# Side-chain changes in a nanobody designed against HypA

The target is the bacterial hydrogenase maturation factor HypA.

Target sequence: MHEVHIVRELVSKIDREAAAQGARRVTRVHLKFNPLTSHDGEHVQFCFDIVKGESRLLKEAALALTEIPPLVRCRKCGHEFKAHELPDICPQCDSVDLQPVHSTDMTVEGFDIEQ

Starting nanobody, numbered sequentially along the chain: QVQLVESGGGLVQAGGSLRLSCAVSGRTSGINLMGWFRQAPGKEREFVATITWLGLFPLYADSVKGRFTISRDTAKNMVFLQMNSLKIEDTALYYCAVIAGRRERPFDEPDSMDYWGQGTQVTVSS

Modelled complex:
Amino acid sequence: MHEVHIVRELVSKIDREAAAQGARRVTRVHLKFNPLTSHDGEHVQFCFDIVKGESRLLKEAALALTEIPPLVRCRKCGHEFKAHELPDICPQCDSVDLQPVHSTDMTVEGFDIEQ
Amino acid sequence: QVQLVESGGGLVQAGGSLRLSCAVSGRTSGINLMGWFRQAPGKEREFVATITWLGLFPLYADSVKGRFTISRDTAKNMVFLQMNSLKIEDTALYYCAVIAGRRERPFDEPDSMDYWGQGTQVTVSS
Repeated sequence: MHEVHIVRELVSKIDREAAAQGARRVTRVHLKFNPLTSHDGEHVQFCFDIVKGESRLLKEAALALTEIPPLVRCRKCGHEFKAHELPDICPQCDSVDLQPVHSTDMTVEGFDIEQ
Repeated sequence: QVQLVESGGGLVQAGGSLRLSCAVSGRTSGINLMGWFRQAPGKEREFVATITWLGLFPLYADSVKGRFTISRDTAKNMVFLQMNSLKIEDTALYYCAVIAGRRERPFDEPDSMDYWGQGTQVTVSS
């Protein structure tokens, strides 16, 4: 599953960062996701709850998920805007020919640690 | 106890590139987050980019995503900001800043930062 691979990689990276910061454990992970590239925050939560057990530091961490509207660019007029829902149209020229700008599936905004 | 020295600023044409460097010295244990803020004349200091200690989690202000890249050289205690496709509105004094300690603090607020450099000027001309 695509999300399991992404989530496992994030948990491994957070483990390494938290260990380097001297953490005894991670209590919360703050994750933003792009609804244009991921349709199921419940699936991301499920994957995190399973995968976190692979990390001693994250095994009891809570996940805080936030949806963000992605930045898109109109291919006809060049206007950039945050898309709020799909399908969306350019507010400047009404084109539906939109491309994502600098999009990622998920972004770790931070994590909380205990020492 | 942490000292930050920025370099690499200068004058550049719109569309051009610059690379900023920040040398971090002093008591570096306990540093969690490092980053760049900027201040244009008459404006408040604003978030540009941050990165975690090992360099695994960069974050960017929306206005610079895709154009700027923050990175770390942990062996040399350096933080870098690669700035491409520069625009006139990127003109500002750029500051290196760090959060030290274990308290939860917003990554994108100037008041969260424990230490600041003196700044390096970036000027983008038409």

All structures and outcomes described here are computed predictions, and none rests on measurement.

## 1. Leu54→Phe/Leu56→Ile

The first candidate, Leu54→Phe/Leu56→Ile, ranks far worse than the starting design, which remains the running best. Both CDR2 leucines originally lie against a target helix, Leu54 on Arg16, Glu17 and Ala20, and Leu56 on Lys13, Arg16 and Glu17. Each also donates a backbone hydrogen bond to Glu17. After the changes, no reliable pose is predicted. A larger ring or a branch next to the backbone may distort this loop, but the two effects cannot be separated.

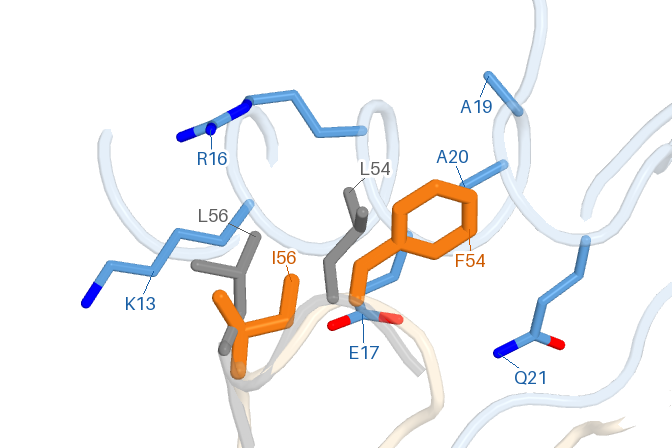
Leu54→Phe/Leu56→Ile overlaid on the earlier pose near target Lys13, Arg16, Glu17 and Ala20, with old side chains gray, new ones orange and target residues blue. Throughout, dashed lines are the polar contacts of just the one model drawn; only those that persist from model to model count as bonds in the text.

## 2. Pro106→Leu

With Pro106→Leu, the nanobody ranks better, and this candidate becomes the running best. The CDR3 proline has no persistent contact with the target, whereas leucine rests on the strand residues His30 and Glu109. Nearby, binder Arg103 gains a main-chain hydrogen bond with target Ile113, and binder Arg105 gains hydrogen bonds to Gln21 and Asp112. Binder Leu59 loses its contact with Glu109. Removing proline's backbone constraint probably lets CDR3 settle along the target strand, so the benefit may extend beyond the new side chain.

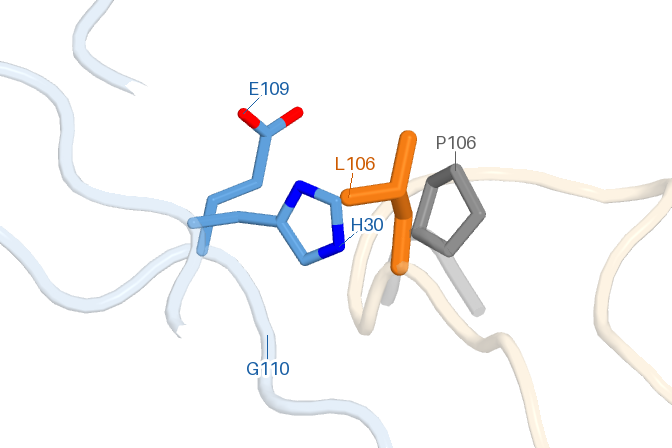
Pro106→Leu beside target His30, Glu109 and Gly110, with the old binder overlaid on the new pose.

## 3. Arg105→Leu

Arg105→Leu yields a far poorer predicted binder and is discarded. In the running best, this CDR3 arginine packs against target Phe111 and Ile113. Its side chain hydrogen-bonds to Gln21 and to the backbone of Phe111, and its own backbone bonds to Asp112. With leucine, the complex has no dependable pose. Leucine is shorter, branched and unable to form side-chain hydrogen bonds, and this candidate alone cannot show which difference matters.

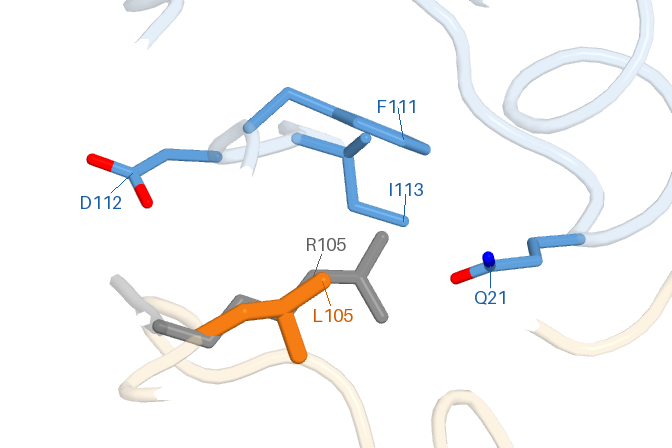
Arg105→Leu with target Gln21, Phe111, Asp112 and Ile113.

## 4. Gly55→Lys/Asp108→Arg

The pair Gly55→Lys/Asp108→Arg ranks far worse, leaving the running best in place. Before the change, Gly55 in CDR2 only grazes target Glu17. Asp108 in CDR3 forms a salt bridge with target Lys32 while lying against the similarly charged Glu109. The candidate cannot be placed on the target with confidence. Arginine could complement Glu109 but would repel Lys32, and lysine may not tolerate a backbone shape that glycine adopts easily. Either could account for the result.

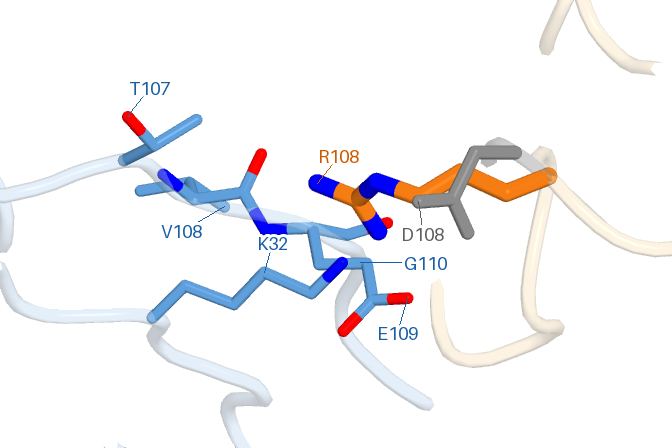
Asp108→Arg overlaid on the earlier pose near target Lys32 and Glu109.

## 5. Arg105→Met

Arg105→Met gives a better predicted binder and is carried forward. Methionine gives up arginine's side-chain hydrogen bonds but keeps the packing on target Phe111 and Ile113 and the backbone bond to Asp112. It also pairs with Phe111, main chain to main chain.

Elsewhere, binder Trp53 reaches Gln21, Phe107 reaches Val108, and framework Asp62 forms a salt bridge with target Lys82. Binder Leu106 loses its contact with Glu109, and Asp108 loses its salt bridge with Lys32. Position 105 evidently needs no charge. Since arginine and methionine are both accommodated and leucine is not, the likely requirement is a long, flexible chain without an early branch.

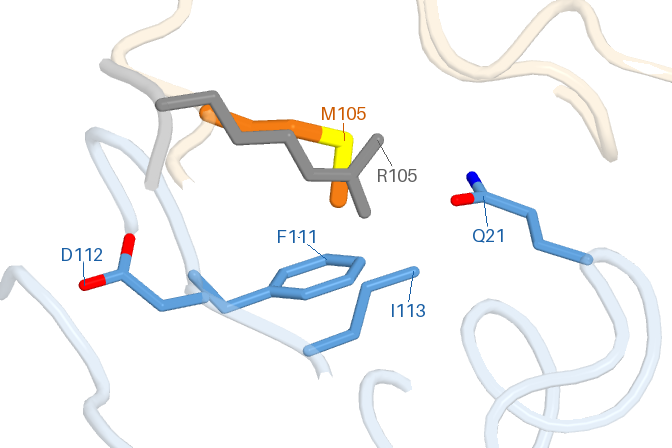
Arg105→Met with target Gln21, Phe111, Asp112 and Ile113.

## 6. Phe57→Leu/Glu104→Arg

Combining Phe57→Leu with Glu104→Arg produces a candidate that ranks better and takes over as the running best. Position 57 in CDR2 sits between the target's helix and strand. Leucine retains phenylalanine's contacts with Lys13, Ile14, Val108 and Phe111, shedding only the one with Glu17. In CDR3, Glu104 places a negative charge beside target Asp112, and arginine packs on the same residue without that repulsion.

Binder Leu54 gains a contact with Arg16, while binder Asn32 loses a backbone bond to Gln21, Trp53 loses its packing on Gln21, and Met105 loses its bond to Asp112. A better hydrophobic fit and relief of repulsion are both plausible explanations, and neither change is tested alone.

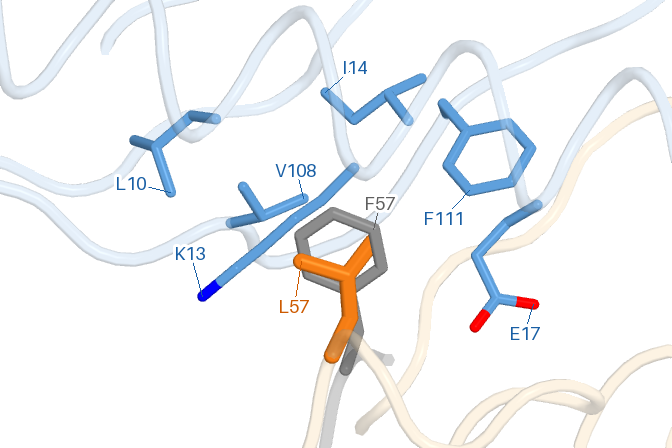
Phe57→Leu among target Lys13, Ile14, Glu17, Val108 and Phe111.

## 7. Arg103→Gly/Met105→Arg

Arg103→Gly/Met105→Arg ranks far worse and is not kept. In the running best, binder Arg103 pairs its backbone with target Ile113, while Met105 does the same with Phe111 and packs on Gln21 and Phe111. After the changes, neither position holds a lasting contact, the pose shifts, and binder Phe107 leaves Val108. Arginine is accommodated at 105 in earlier designs, which casts suspicion on glycine's flexibility. The restored arginine now neighbors Arg104, however, so the cause remains uncertain.

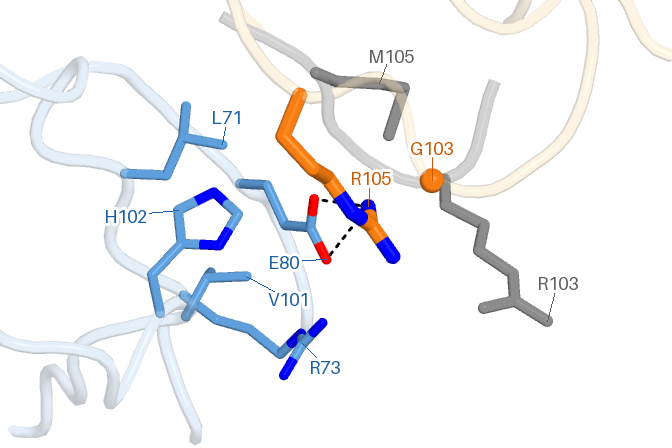
Arg103→Gly/Met105→Arg with the old binder overlaid on the new pose, near target Leu71, Arg73, Glu80, Val101 and His102.

## 8. Trp53→Lys

A candidate carrying Trp53→Lys ranks about the same, so the running best keeps its tryptophan. This CDR2 residue engages target Glu17 through a backbone hydrogen bond, which lysine preserves while adding a contact with Ala20. That such different side chains perform alike suggests that the backbone does most of the work here.

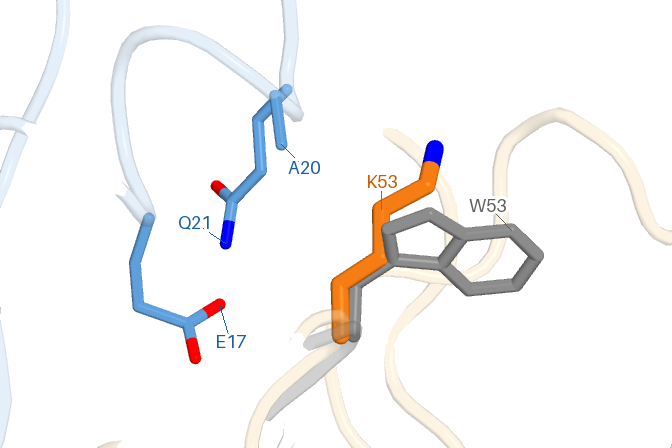
Trp53→Lys beside target Glu17, Ala20 and Gln21.

## 9. Leu57→Tyr

Leu57→Tyr makes the nanobody a far poorer predicted binder, and leucine is retained. Tyrosine still packs on target Lys13, Ile14 and Val108 and adds a hydrogen bond to the backbone of Leu10, but it loses leucine's contact with Phe111. Phenylalanine reaches all four packing partners in the starting design, so the ring alone is unlikely to be the obstacle. More probably, the hydroxyl imposes extra length and polarity that the new bond does not repay.

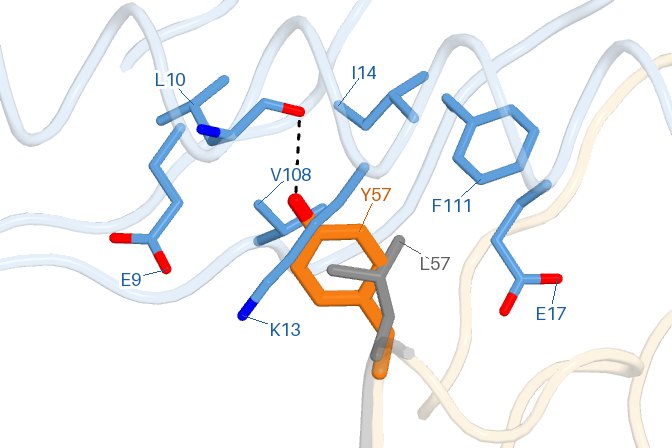
Leu57→Tyr among target Leu10, Lys13, Ile14, Val108 and Phe111.

## 10. Trp53→Lys/Arg103→Val

Trp53→Lys/Arg103→Val ranks roughly level with the running best and does not replace it. Binder Lys53 again keeps the backbone bond to target Glu17 and touches Ala20. Val103 preserves the main-chain bond with target Ile113 and also packs against it. Because Trp53→Lys alone makes little difference, the valine appears close to neutral too. Position 103 thus seems to need an extended backbone, which valine favors, more than a positive charge.

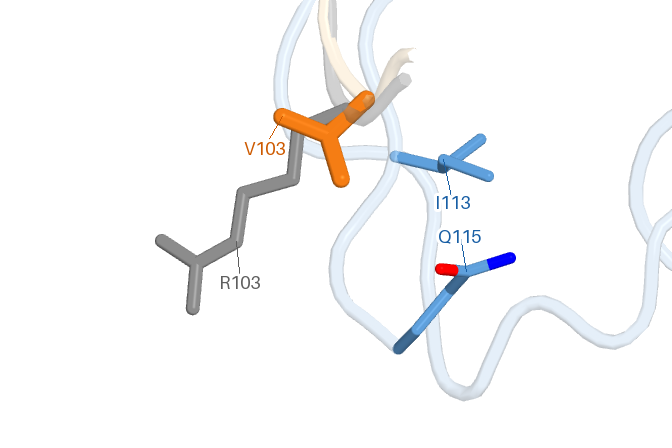
Arg103→Val beside target Ile113 and Gln115.

## 11. Phe107→Tyr/Asp108→Glu

The changes Phe107→Tyr/Asp108→Glu give a poorer predicted binder and are set aside. Binder Phe107 covers the target strand from Val108 to Phe111 and pairs its backbone with Glu109, whereas tyrosine merely brushes Glu109. Binder Glu108 forms a salt bridge with target Lys32 but, like aspartate, remains near the negative Glu109. Binder Leu106 moves from His30 onto Val108, Glu109 and Gly110. The new contacts apparently fail to make up for those lost at 107, although the tyrosine is not tested separately.

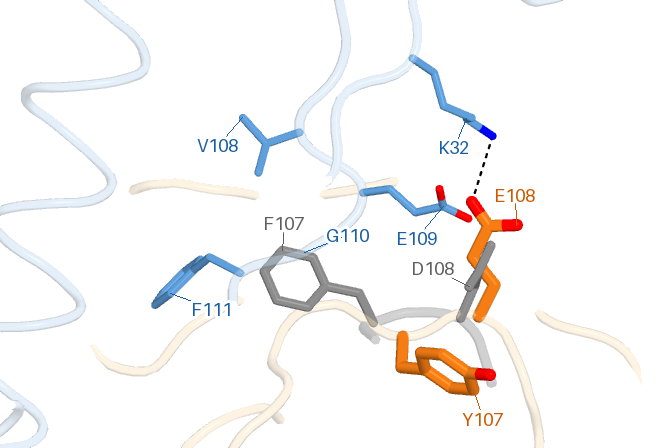
Phe107→Tyr/Asp108→Glu near target Lys32 and the strand from Val108 to Phe111.

## 12. Leu57→Phe/Phe107→Trp

With Leu57→Phe/Phe107→Trp, the candidate ranks worse, and the running best stands. Phe57 keeps leucine's target partners and regains Glu17, while Trp107 reproduces phenylalanine's packing and its backbone bond to Glu109. Binder Asn32 gains a backbone bond to Gln21, Trp53 touches Ala20, and Leu106 touches Glu109, but Met105 loses its main-chain bond with Phe111. The contacts give no clear explanation. Both enlarged side chains meet target Val108 and Phe111, so crowding is one possibility.

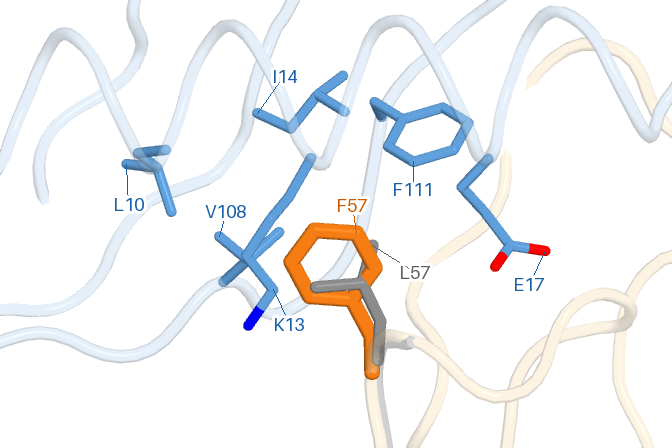
Leu57→Phe among target Lys13, Ile14, Glu17, Val108 and Phe111.

## 13. Asn32→Thr

Asn32→Thr leaves the ranking essentially unchanged and is not adopted. This CDR1 position rests against target Gln21 with either side chain. Two small polar residues appear to serve this contact equally well.

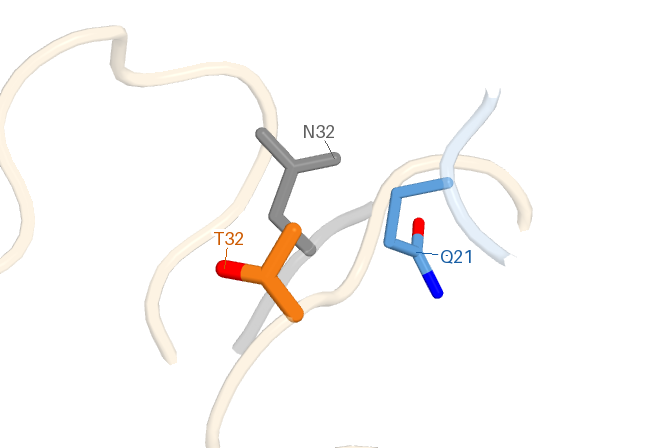
Asn32→Thr beside target Gln21.

## 14. Gly55→Arg/Arg104→Tyr

The candidate with Gly55→Arg/Arg104→Tyr is a far poorer predicted binder and is dropped. In the running best, binder Gly55 donates a backbone hydrogen bond to target Glu17, and Arg104 lies against Asp112. No credible pose survives the changes. Tyrosine removes a positive charge from an acidic neighbor, while arginine may disrupt the CDR2 turn. This echoes the result with lysine at 55, though in both cases a second change obscures the cause.

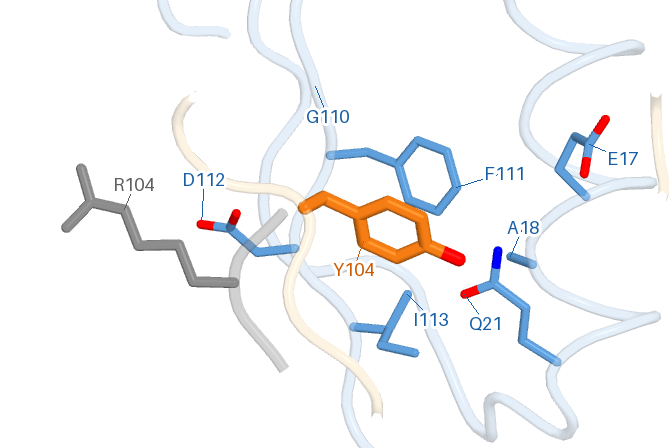
Arg104→Tyr overlaid on the earlier pose near target Phe111, Asp112 and Ile113.

## 15. Thr52→Pro/Leu106→Tyr

Thr52→Pro/Leu106→Tyr ranks far worse than the running best, which is retained. Thr52 in CDR2 packs on target Glu17 and hydrogen-bonds to it, and Leu106 in CDR3 rests on His30. The candidate's position on the target becomes uncertain. Proline removes the threonine hydroxyl and constrains the loop, while tyrosine may be too large beside His30. Their contributions cannot be told apart.

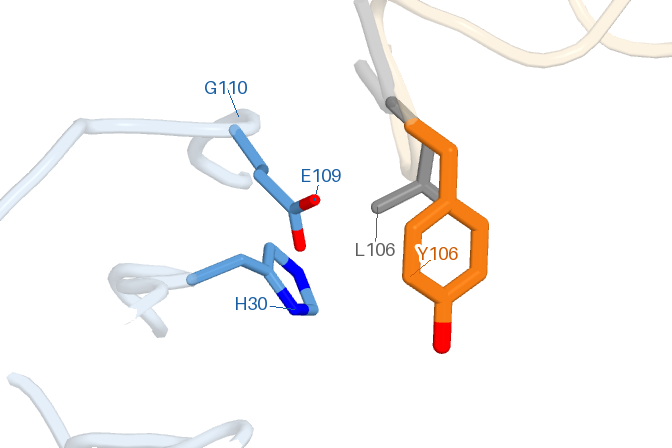
Leu106→Tyr overlaid on the earlier pose near target His30, Glu109 and Gly110.

## 16. Leu57→Asn

Introducing Leu57→Asn gives a candidate that ranks far worse and is not carried forward. Where leucine packs on target Lys13, Ile14, Val108 and Phe111, asparagine makes only marginal contact with these residues and with Glu17. The two side chains are similar in shape, which points to polarity as the problem. Together with the tyrosine result, this suggests that the site favors a purely nonpolar occupant.

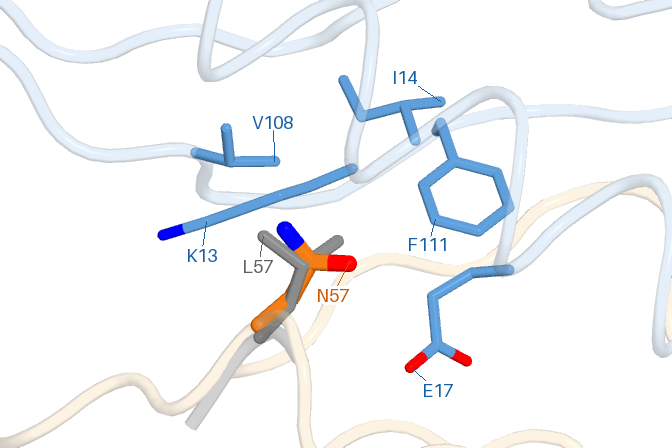
Leu57→Asn among target Lys13, Ile14, Glu17, Val108 and Phe111.

## 17. Thr52→His/Arg102→Tyr

A far poorer predicted binder results from Thr52→His/Arg102→Tyr, and the running best is unchanged. Binder Thr52 hydrogen-bonds to and packs on target Glu17, whereas Arg102 in CDR3 has only a glancing contact with Ile113. The changed nanobody has no well-defined pose. Since both replacements of Thr52 accompany a loss of the pose, its small hydroxyl-bearing side chain probably matters, although neither is isolated.

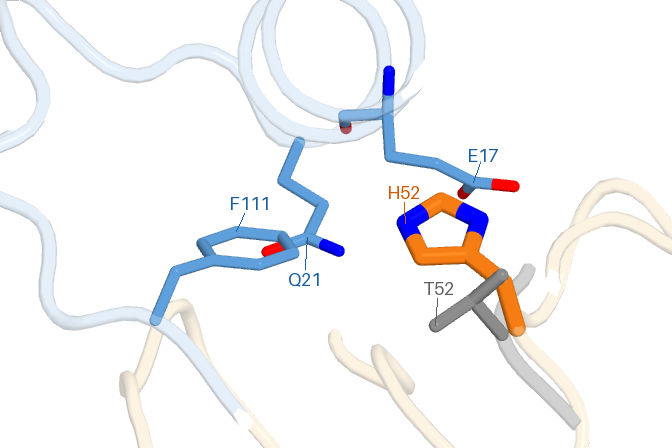
Thr52→His overlaid on the earlier pose near target Glu17, Gln21 and Phe111.

## The final design and what HypA favors

The best design overall is candidate 6, which carries Phe57→Leu/Glu104→Arg/Arg105→Met/Pro106→Leu. It ranks far better than the starting design, and its interface is predicted with confidence.

Final sequence: QVQLVESGGGLVQAGGSLRLSCAVSGRTSGINLMGWFRQAPGKEREFVATITWLGLLPLYADSVKGRFTISRDTAKNMVFLQMNSLKIEDTALYYCAVIAGRRRMLFDEPDSMDYWGQGTQVTVSS

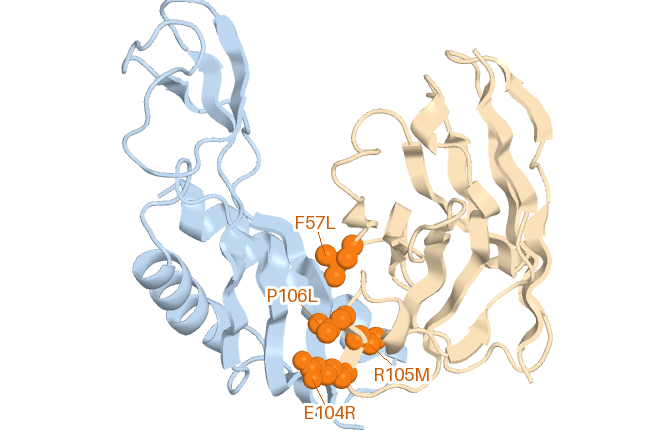
The final complex, with the target pale blue, the binder pale orange and the side chains that differ from the start shown as orange spheres.

The predictions favor a binder that holds the target's helix with CDR2 and its strand with CDR3. On the helix, Glu17 accepts hydrogen bonds from binder Thr52 and from the backbone of residues 53 to 56. Thr52, Leu54, Gly55 and Leu56 are best preserved, though the evidence comes from paired changes. Position 57 favors a nonpolar residue such as leucine against target Ile14, Val108 and Phe111.

Along the strand, binder positions 103, 105 and 107 pair their backbones with target Ile113, Phe111 and Glu109. Methionine is preferred at 105, leucine over proline at 106, and phenylalanine appears best at 107. Arginine at 104 is a plausible match for target Asp112. Binder positions 32, 53 and 103 tolerate some variation.

The predictions argue most directly against polar groups at 57 and leucine at 105. Less certainly, they disfavor glycine at 103, long basic side chains at 55 and larger rings at 107. Added contacts bring little predicted benefit when the nonpolar packing or the backbone pairing is disturbed.